Redesigning a minibinder for a bacterial DUF1398 protein

The target is a bacterial DUF1398 domain-containing protein.

Target sequence: MFCLEDITRIHDELGSADTLPEYLRALRDIGVRHYDSFITDGHSEYHSVDGRTLASDPAHSTFPVGDTCDRDAVLAYMTLVEQGGVGYEQMSQRLAELGMEKWTFDTVDLTITYSDKTGRALLSEQVGPTTR

Starting binder: MSEEELERKRRRAEEYRREIRASNILAELYQEPSEDPEEWERRLEEVRRAYRALLEEIEEAEEELEQ

Computed backbone of the complex, before any changes:
Amino acid sequence: MFCLEDITRIHDELGSADTLPEYLRALRDIGVRHYDSFITDGHSEYHSVDGRTLASDPAHSTFPVGDTCDRDAVLAYMTLVEQGGVGYEQMSQRLAELGMEKWTFDTVDLTITYSDKTGRALLSEQVGPTTR
Amino acid sequence: MSEEELERKRRRAEEYRREIRASNILAELYQEPSEDPEEWERRLEEVRRAYRALLEEIEEAEEELEQ
């Protein structure tokens, strides 16, 4: 079974936006089926193909996640992030206030899925090219 | 601009948008890139600038096609 050191090593090599498909494939190769990254404190949970789970440490102090989520508000906020209206440092706090709980990275389908506290998928997008 | 060229620009804009989203998500998850943070921010802003410029080109071309 993989450990956090294995994941850190892969992240140091491939943890950029332009290598994200390669990062997810490398995680798949060591047995990670998918992982969740939680908005509230930035920790991740890596799920193995055989059903085991490995959790990372929190990356920041806790932001409470809103009990309700307005999908359109989340998407509008991400548009501001994309166009440079806000920086990434405020992103977790704002997304938490808007009710977003986590991103899920799928190492087989190569997708990022945004979810609220009820488990509802707000948006699912391909990582990198959609063909092949 | 032809419709074929416009479609290529739309696809490239979508690629920029995905890259910008991924960069911000990864920076948030790992608190900073494993690389030099100042270089990462500079690269991200270059992609954002290209994205905004391409969106303007697309909007202008779409207005021309509607007329």

Every structure and binding outcome here comes from prediction rather than measurement.

Suppose the first trial introduces I25->A into the binder's first helix. What happens to binding? It likely improves, and this becomes the working design. Isoleucine rests against the target's W103, while alanine reaches both W103 and F105 in a shifted pose. The smaller side chain may let the helix settle closer to these aromatic rings.

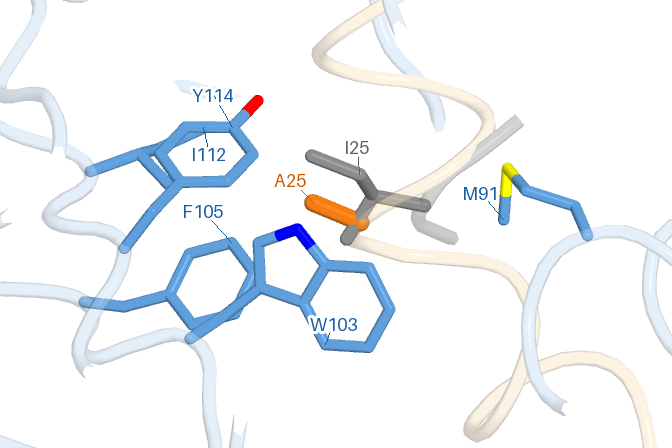
I25->A near target W103 and F105, with the old side chain gray, the new one orange and target residues blue. Only one of the repeated predictions is pictured each time, with dashes for its possible hydrogen bonds; a bond that most other predictions lack is treated as absent in the text.

Does L29->H, farther along that helix, hurt or help? It is predicted to help, and is kept. Leucine touches target H11 and Y23, whereas histidine hydrogen-bonds to H11 and lies against target Y35. A polar ring plausibly suits neighbors that offer hydrogen bonds as well as packing.

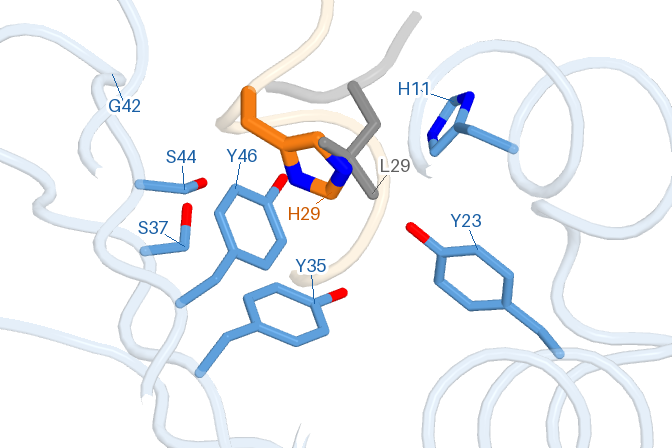
L29->H among target H11, Y23 and Y35.

If only improvements are worth keeping, does I20->V qualify? It doesn't; predicted binding goes down. Both side chains reach from the first helix to target E82, but with valine, binder R17 abandons its bonds to target T79 and E82 for E125. Isoleucine's extra carbon may help hold that neighboring arginine in place.

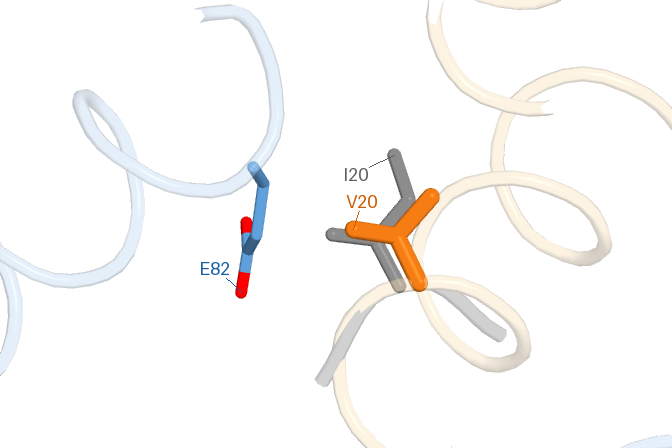
I20->V beside target E82.

Compared with the working design, does A27->W improve binding? No, predicted binding declines. Alanine already touches target Y88, and the much larger tryptophan finds no new partner. Binder R17 again switches to target E125, though the contacts don't show why.

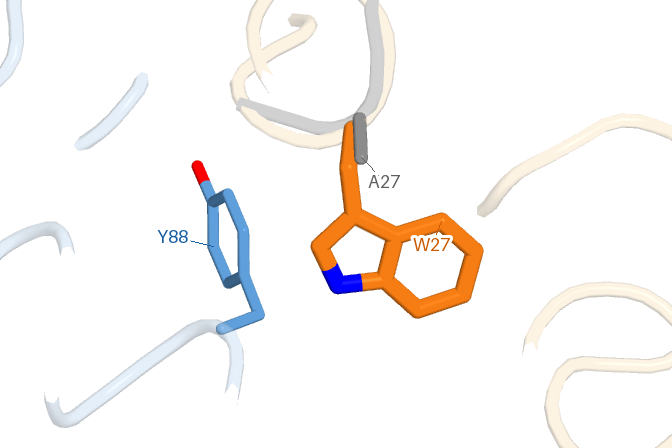
A27->W beside target Y88.

What does R21->Y/Y51->R do to the interaction? It loosens it greatly in the prediction, leaving no reliable pose. In the working design, binder R21 forms salt bridges with target E82 and E125, while Y51, on the binder's second helix, leans on target E82 and Q83. Removing the positive charge between those acids is a plausible cause, but neither replacement is tested alone.

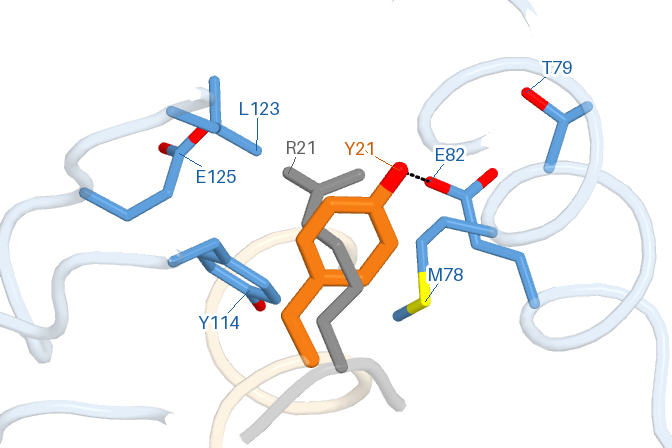
R21->Y with target M78, E82, L123 and E125.

Suppose the binder receives R17->E/Y51->F. What happens? Binding probably weakens sharply, and the binder cannot be placed with confidence. Binder R17 normally hydrogen-bonds to target T79 and pairs with E82, which a glutamate could repel. Phenylalanine keeps the ring at binder position 51 and looks milder, though losing the hydroxyl may matter too.

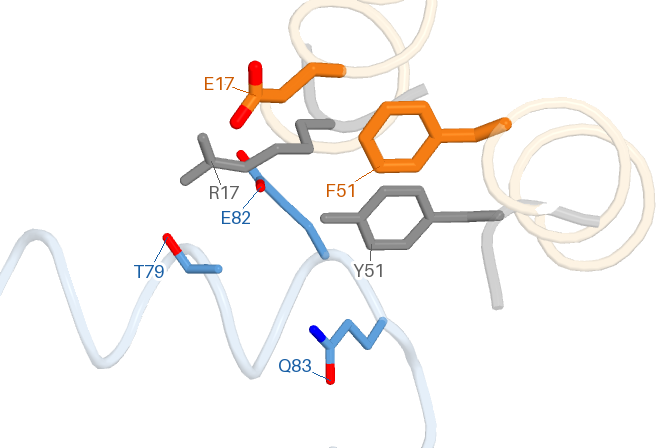
R17->E/Y51->F with target T79, E82 and Q83.

Does R17->Y/A22->W hurt or help? It hurts predicted binding badly. Tryptophan packs against target A17, L20 and I112, which alanine only grazes, and hydrogen-bonds to E125. Tyrosine hydrogen-bonds to target E82 but cannot reproduce arginine's salt bridge. The lost charge or the added bulk could be responsible, and the new contacts do not compensate.

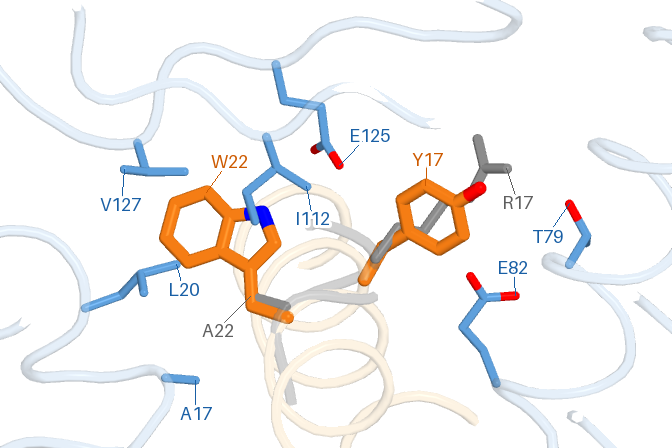
R17->Y/A22->W with target A17, L20, E82, I112 and E125.

Does R21->H/Q31->I/R48->N qualify as an improvement? It doesn't; predicted binding falls steeply, with no dependable pose. The replacements affect the binder's R21 salt bridges, its loop contact with target P58 and A59, and its second-helix contact with target Q83 and G84. Histidine, shorter and mostly neutral, is probably a poor substitute between target E82 and E125, although the other changes may contribute.

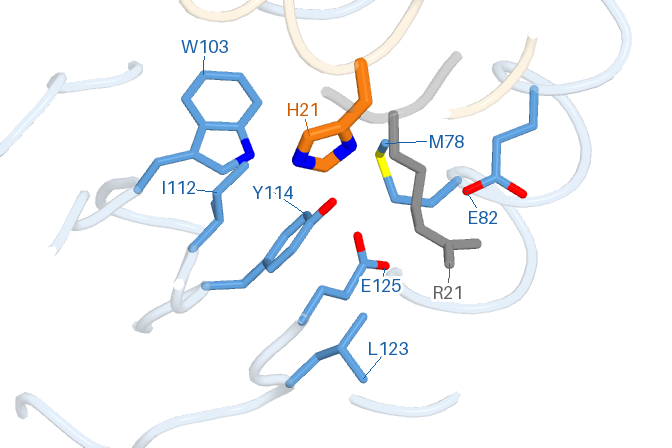
R21->H with target M78, E82, L123 and E125.

Does A27->V/R52->S bind better than the working design? No, computed binding declines. Valine touches target Y88 just as alanine does. On the second helix, binder R52 hydrogen-bonds to the backbone of target Q83, which the short serine scarcely reaches. That lost reach may matter, as may binder R17 once more letting go of target E82.

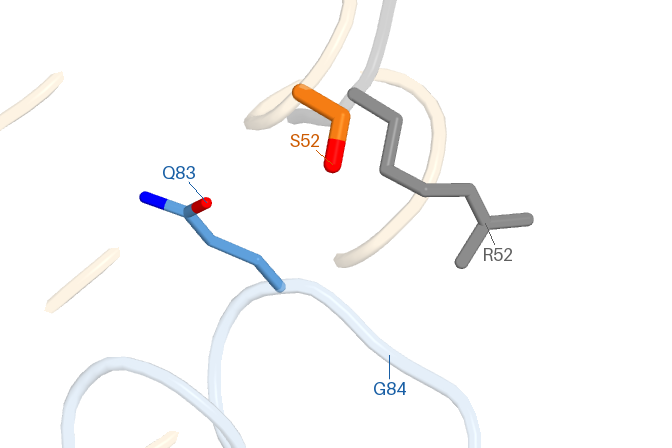
R52->S near target Q83 and G84.

What does N24->L/A27->G/R43->E do to the interaction? It tightens the modelled interaction, and all three replacements join the working design. Leucine keeps asparagine's contact with target M91 and adds V81, a sensible match for these hydrophobic side chains. Glycine largely withdraws from target Y88, and binder position 43 has no consistent partner before or after. Leucine offers the clearest rationale, but the gain belongs to the set.

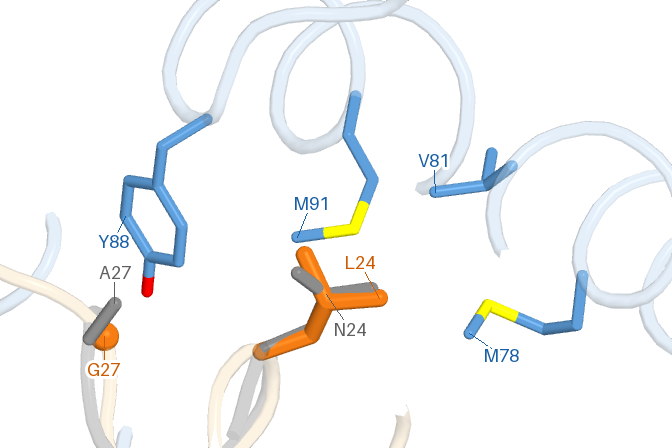
N24->L/A27->G near target V81, Y88 and M91.

Suppose H29->V/Y30->P is introduced at the end of the first helix. What happens to binding? Probably little change, so the working design stays. Histidine, by now resting on target Y88, gives way to a valine touching target H11. Tyrosine only brushes target A59, and proline finds no lasting contact. In this pose, the helix end seems tolerant.

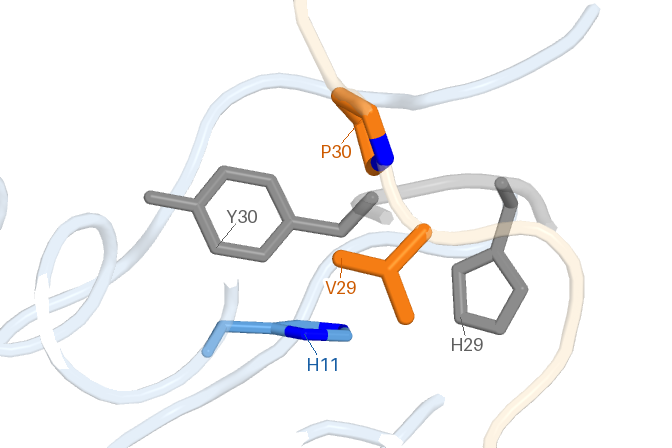
H29->V/Y30->P near target H11, with the old binder laid onto the new pose.

Does D36->A/R48->Q, on the second helix, hurt or help? It is predicted to help, and both are carried forward. Binder position 36 has no stable contact either way. Glutamine retains arginine's hydrogen bond to the target V81 backbone and its contact with G84, while releasing V86 and Q83. The pose shifts and binder L24 engages target Y88, so the benefit may lie in how the whole binder sits.

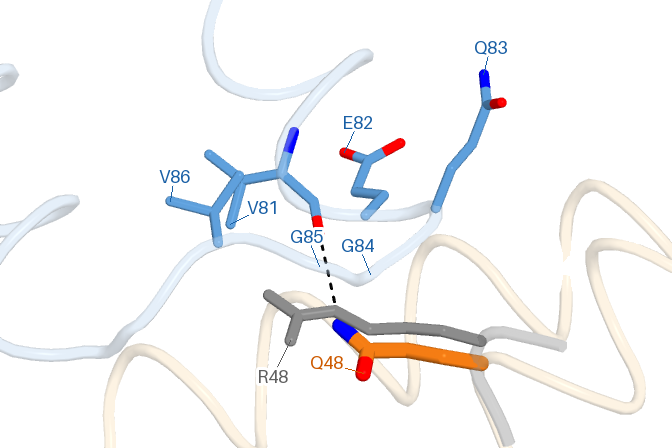
R48->Q beside target V81, Q83, G84 and V86.

On a budget reserved for improvements, does L24->N/Q48->R qualify? It doesn't; expected binding drops a long way. Both replacements restore starting residues. Asparagine keeps target M91 but loses V81 and Y88, while arginine hydrogen-bonds to the target backbone at V81 and G84. This supports binder L24 and Q48 as a pair, without separating their contributions.

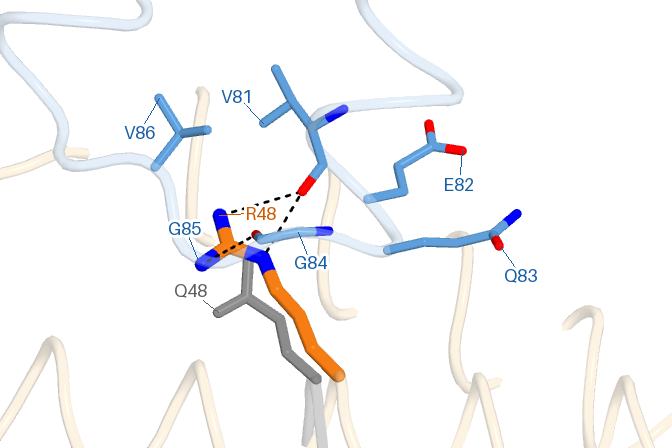
Q48->R beside target V81, E82 and G84.

Against the working design, does E28->S/E32->S improve binding? Yes, predicted binding improves, and both stay. Serine at binder position 28 preserves glutamate's contacts with target G42 and Y88, and adds hydrogen bonds to target S37 and the G42 backbone. A small hydroxyl may fit here better than a long, charged side chain. In the binder's loop, position 32 gives up its contact with target A59.

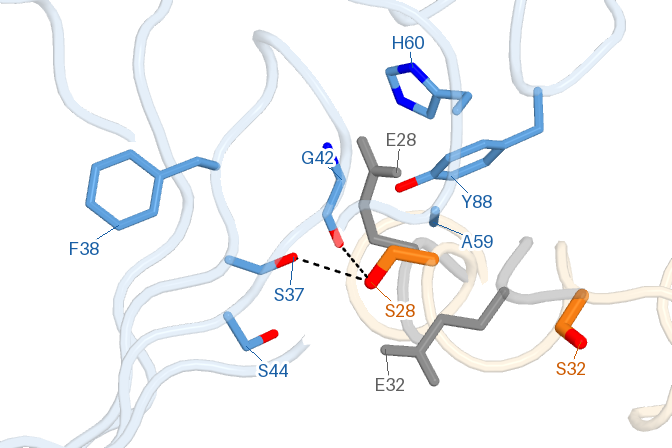
E28->S/E32->S with target S37, G42, A59 and Y88.

What does S23->L/P37->A/A50->L do to the interaction? It is predicted to tighten it, and the set is adopted. Serine on the first helix hardly meets target A17, whereas leucine covers both S16 and A17. The second-helix replacements make no persistent target contact. Added packing could explain the gain, but so could effects on the binder's own fold.

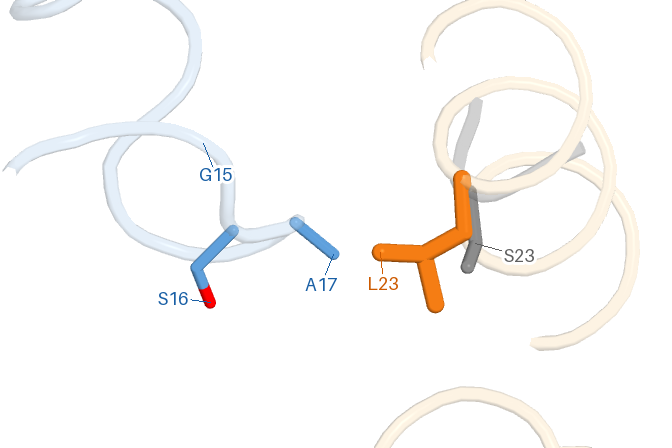
S23->L beside target G15, S16 and A17.

Suppose the binder takes G27->F/Y30->L/Q48->N. What happens? Binding probably weakens a great deal. Phenylalanine presses on target Y88, which glycine only skims, and neighboring binder S28 loses hydrogen bonds to target G42 and Y88, suggesting crowding. Leucine loses the contact and backbone hydrogen bond that tyrosine now has with target H11. The shorter asparagine bonds to the backbone of target E82 instead of V81. Any of these could contribute.

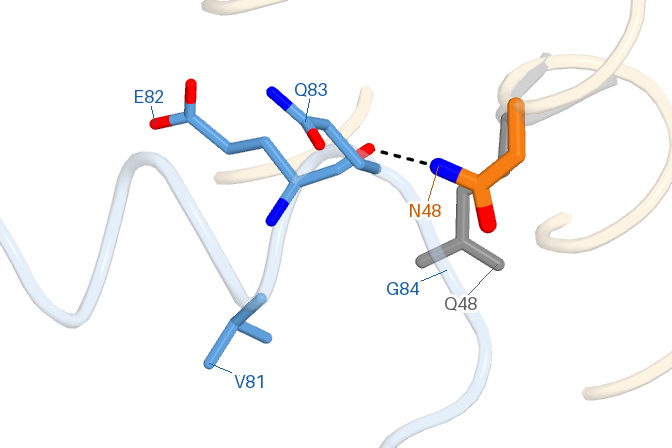
Q48->N near target V81, E82 and G84.

Does Q31->F/Q48->Y/L55->N hurt or help? It hurts predicted binding. Phenylalanine in the loop adds target H60 to its neighbors, and tyrosine keeps the bond to target V81 while spreading onto E82 and Q83. However, asparagine largely loses leucine's contact with target Q83, and binder L24 comes off target V81. The larger rings may gain surface at the expense of the existing fit.

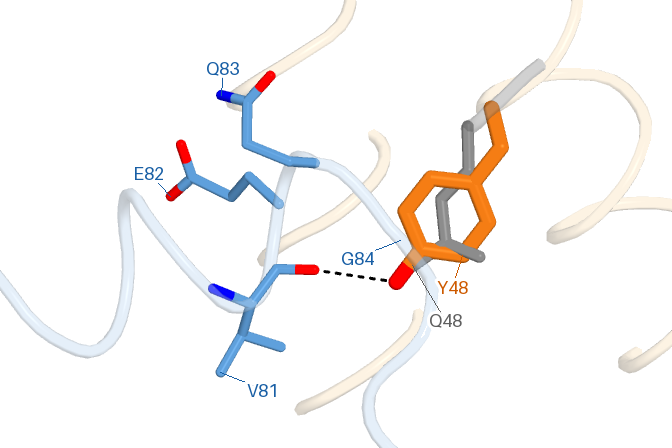
Q48->Y near target V81, E82, Q83 and G84.

The best design overall carries S23->L/N24->L/I25->A/A27->G/E28->S/L29->H/E32->S/D36->A/P37->A/R43->E/R48->Q/A50->L. It is predicted to bind far better than the start, with a confidently modelled interface.

Final binder: MSEEELERKRRRAEEYRREIRALLALGSHYQSPSEAAEEWERELEEVQRLYRALLEEIEEAEEELEQ

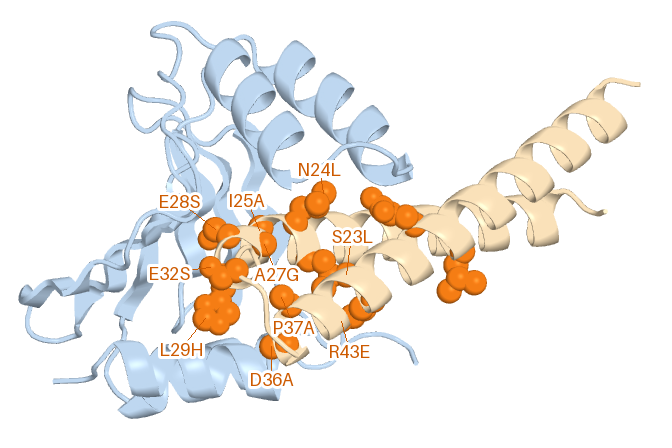
The final complex, with the target pale blue, the binder pale orange and side chains that differ from the start as orange spheres.

Against this target, the predictions favor a first helix with arginines at binder positions 17 and 21, facing target E82 and E125, and isoleucine at 20. Every trial replacing either arginine fares far worse, though always alongside other changes. Farther along, they favor alanine at 25 against target W103 and F105, leucine at 24 against target V81 and M91, and leucine at 23 over target S16 and A17. The unchanged binder L26 also packs against target L20, Y23 and F105.

Polar contacts complete the predicted interface: binder S28 bonds to target S37 and G42, binder H29 and Y30 meet target H11, and binder Q48 and R52 reach the target backbone at V81 and Q83. Binder Y51 and L55 pack alongside. Among the adopted replacements, only I25->A and L29->H are tested alone.

The predictions argue against removing positive charge near target E82, shortening the side chains at binder positions 20, 52 and 55, or adding bulk at binder position 27. Large aromatic replacements also call for caution, since here they repeatedly add contacts in designs predicted to bind more weakly.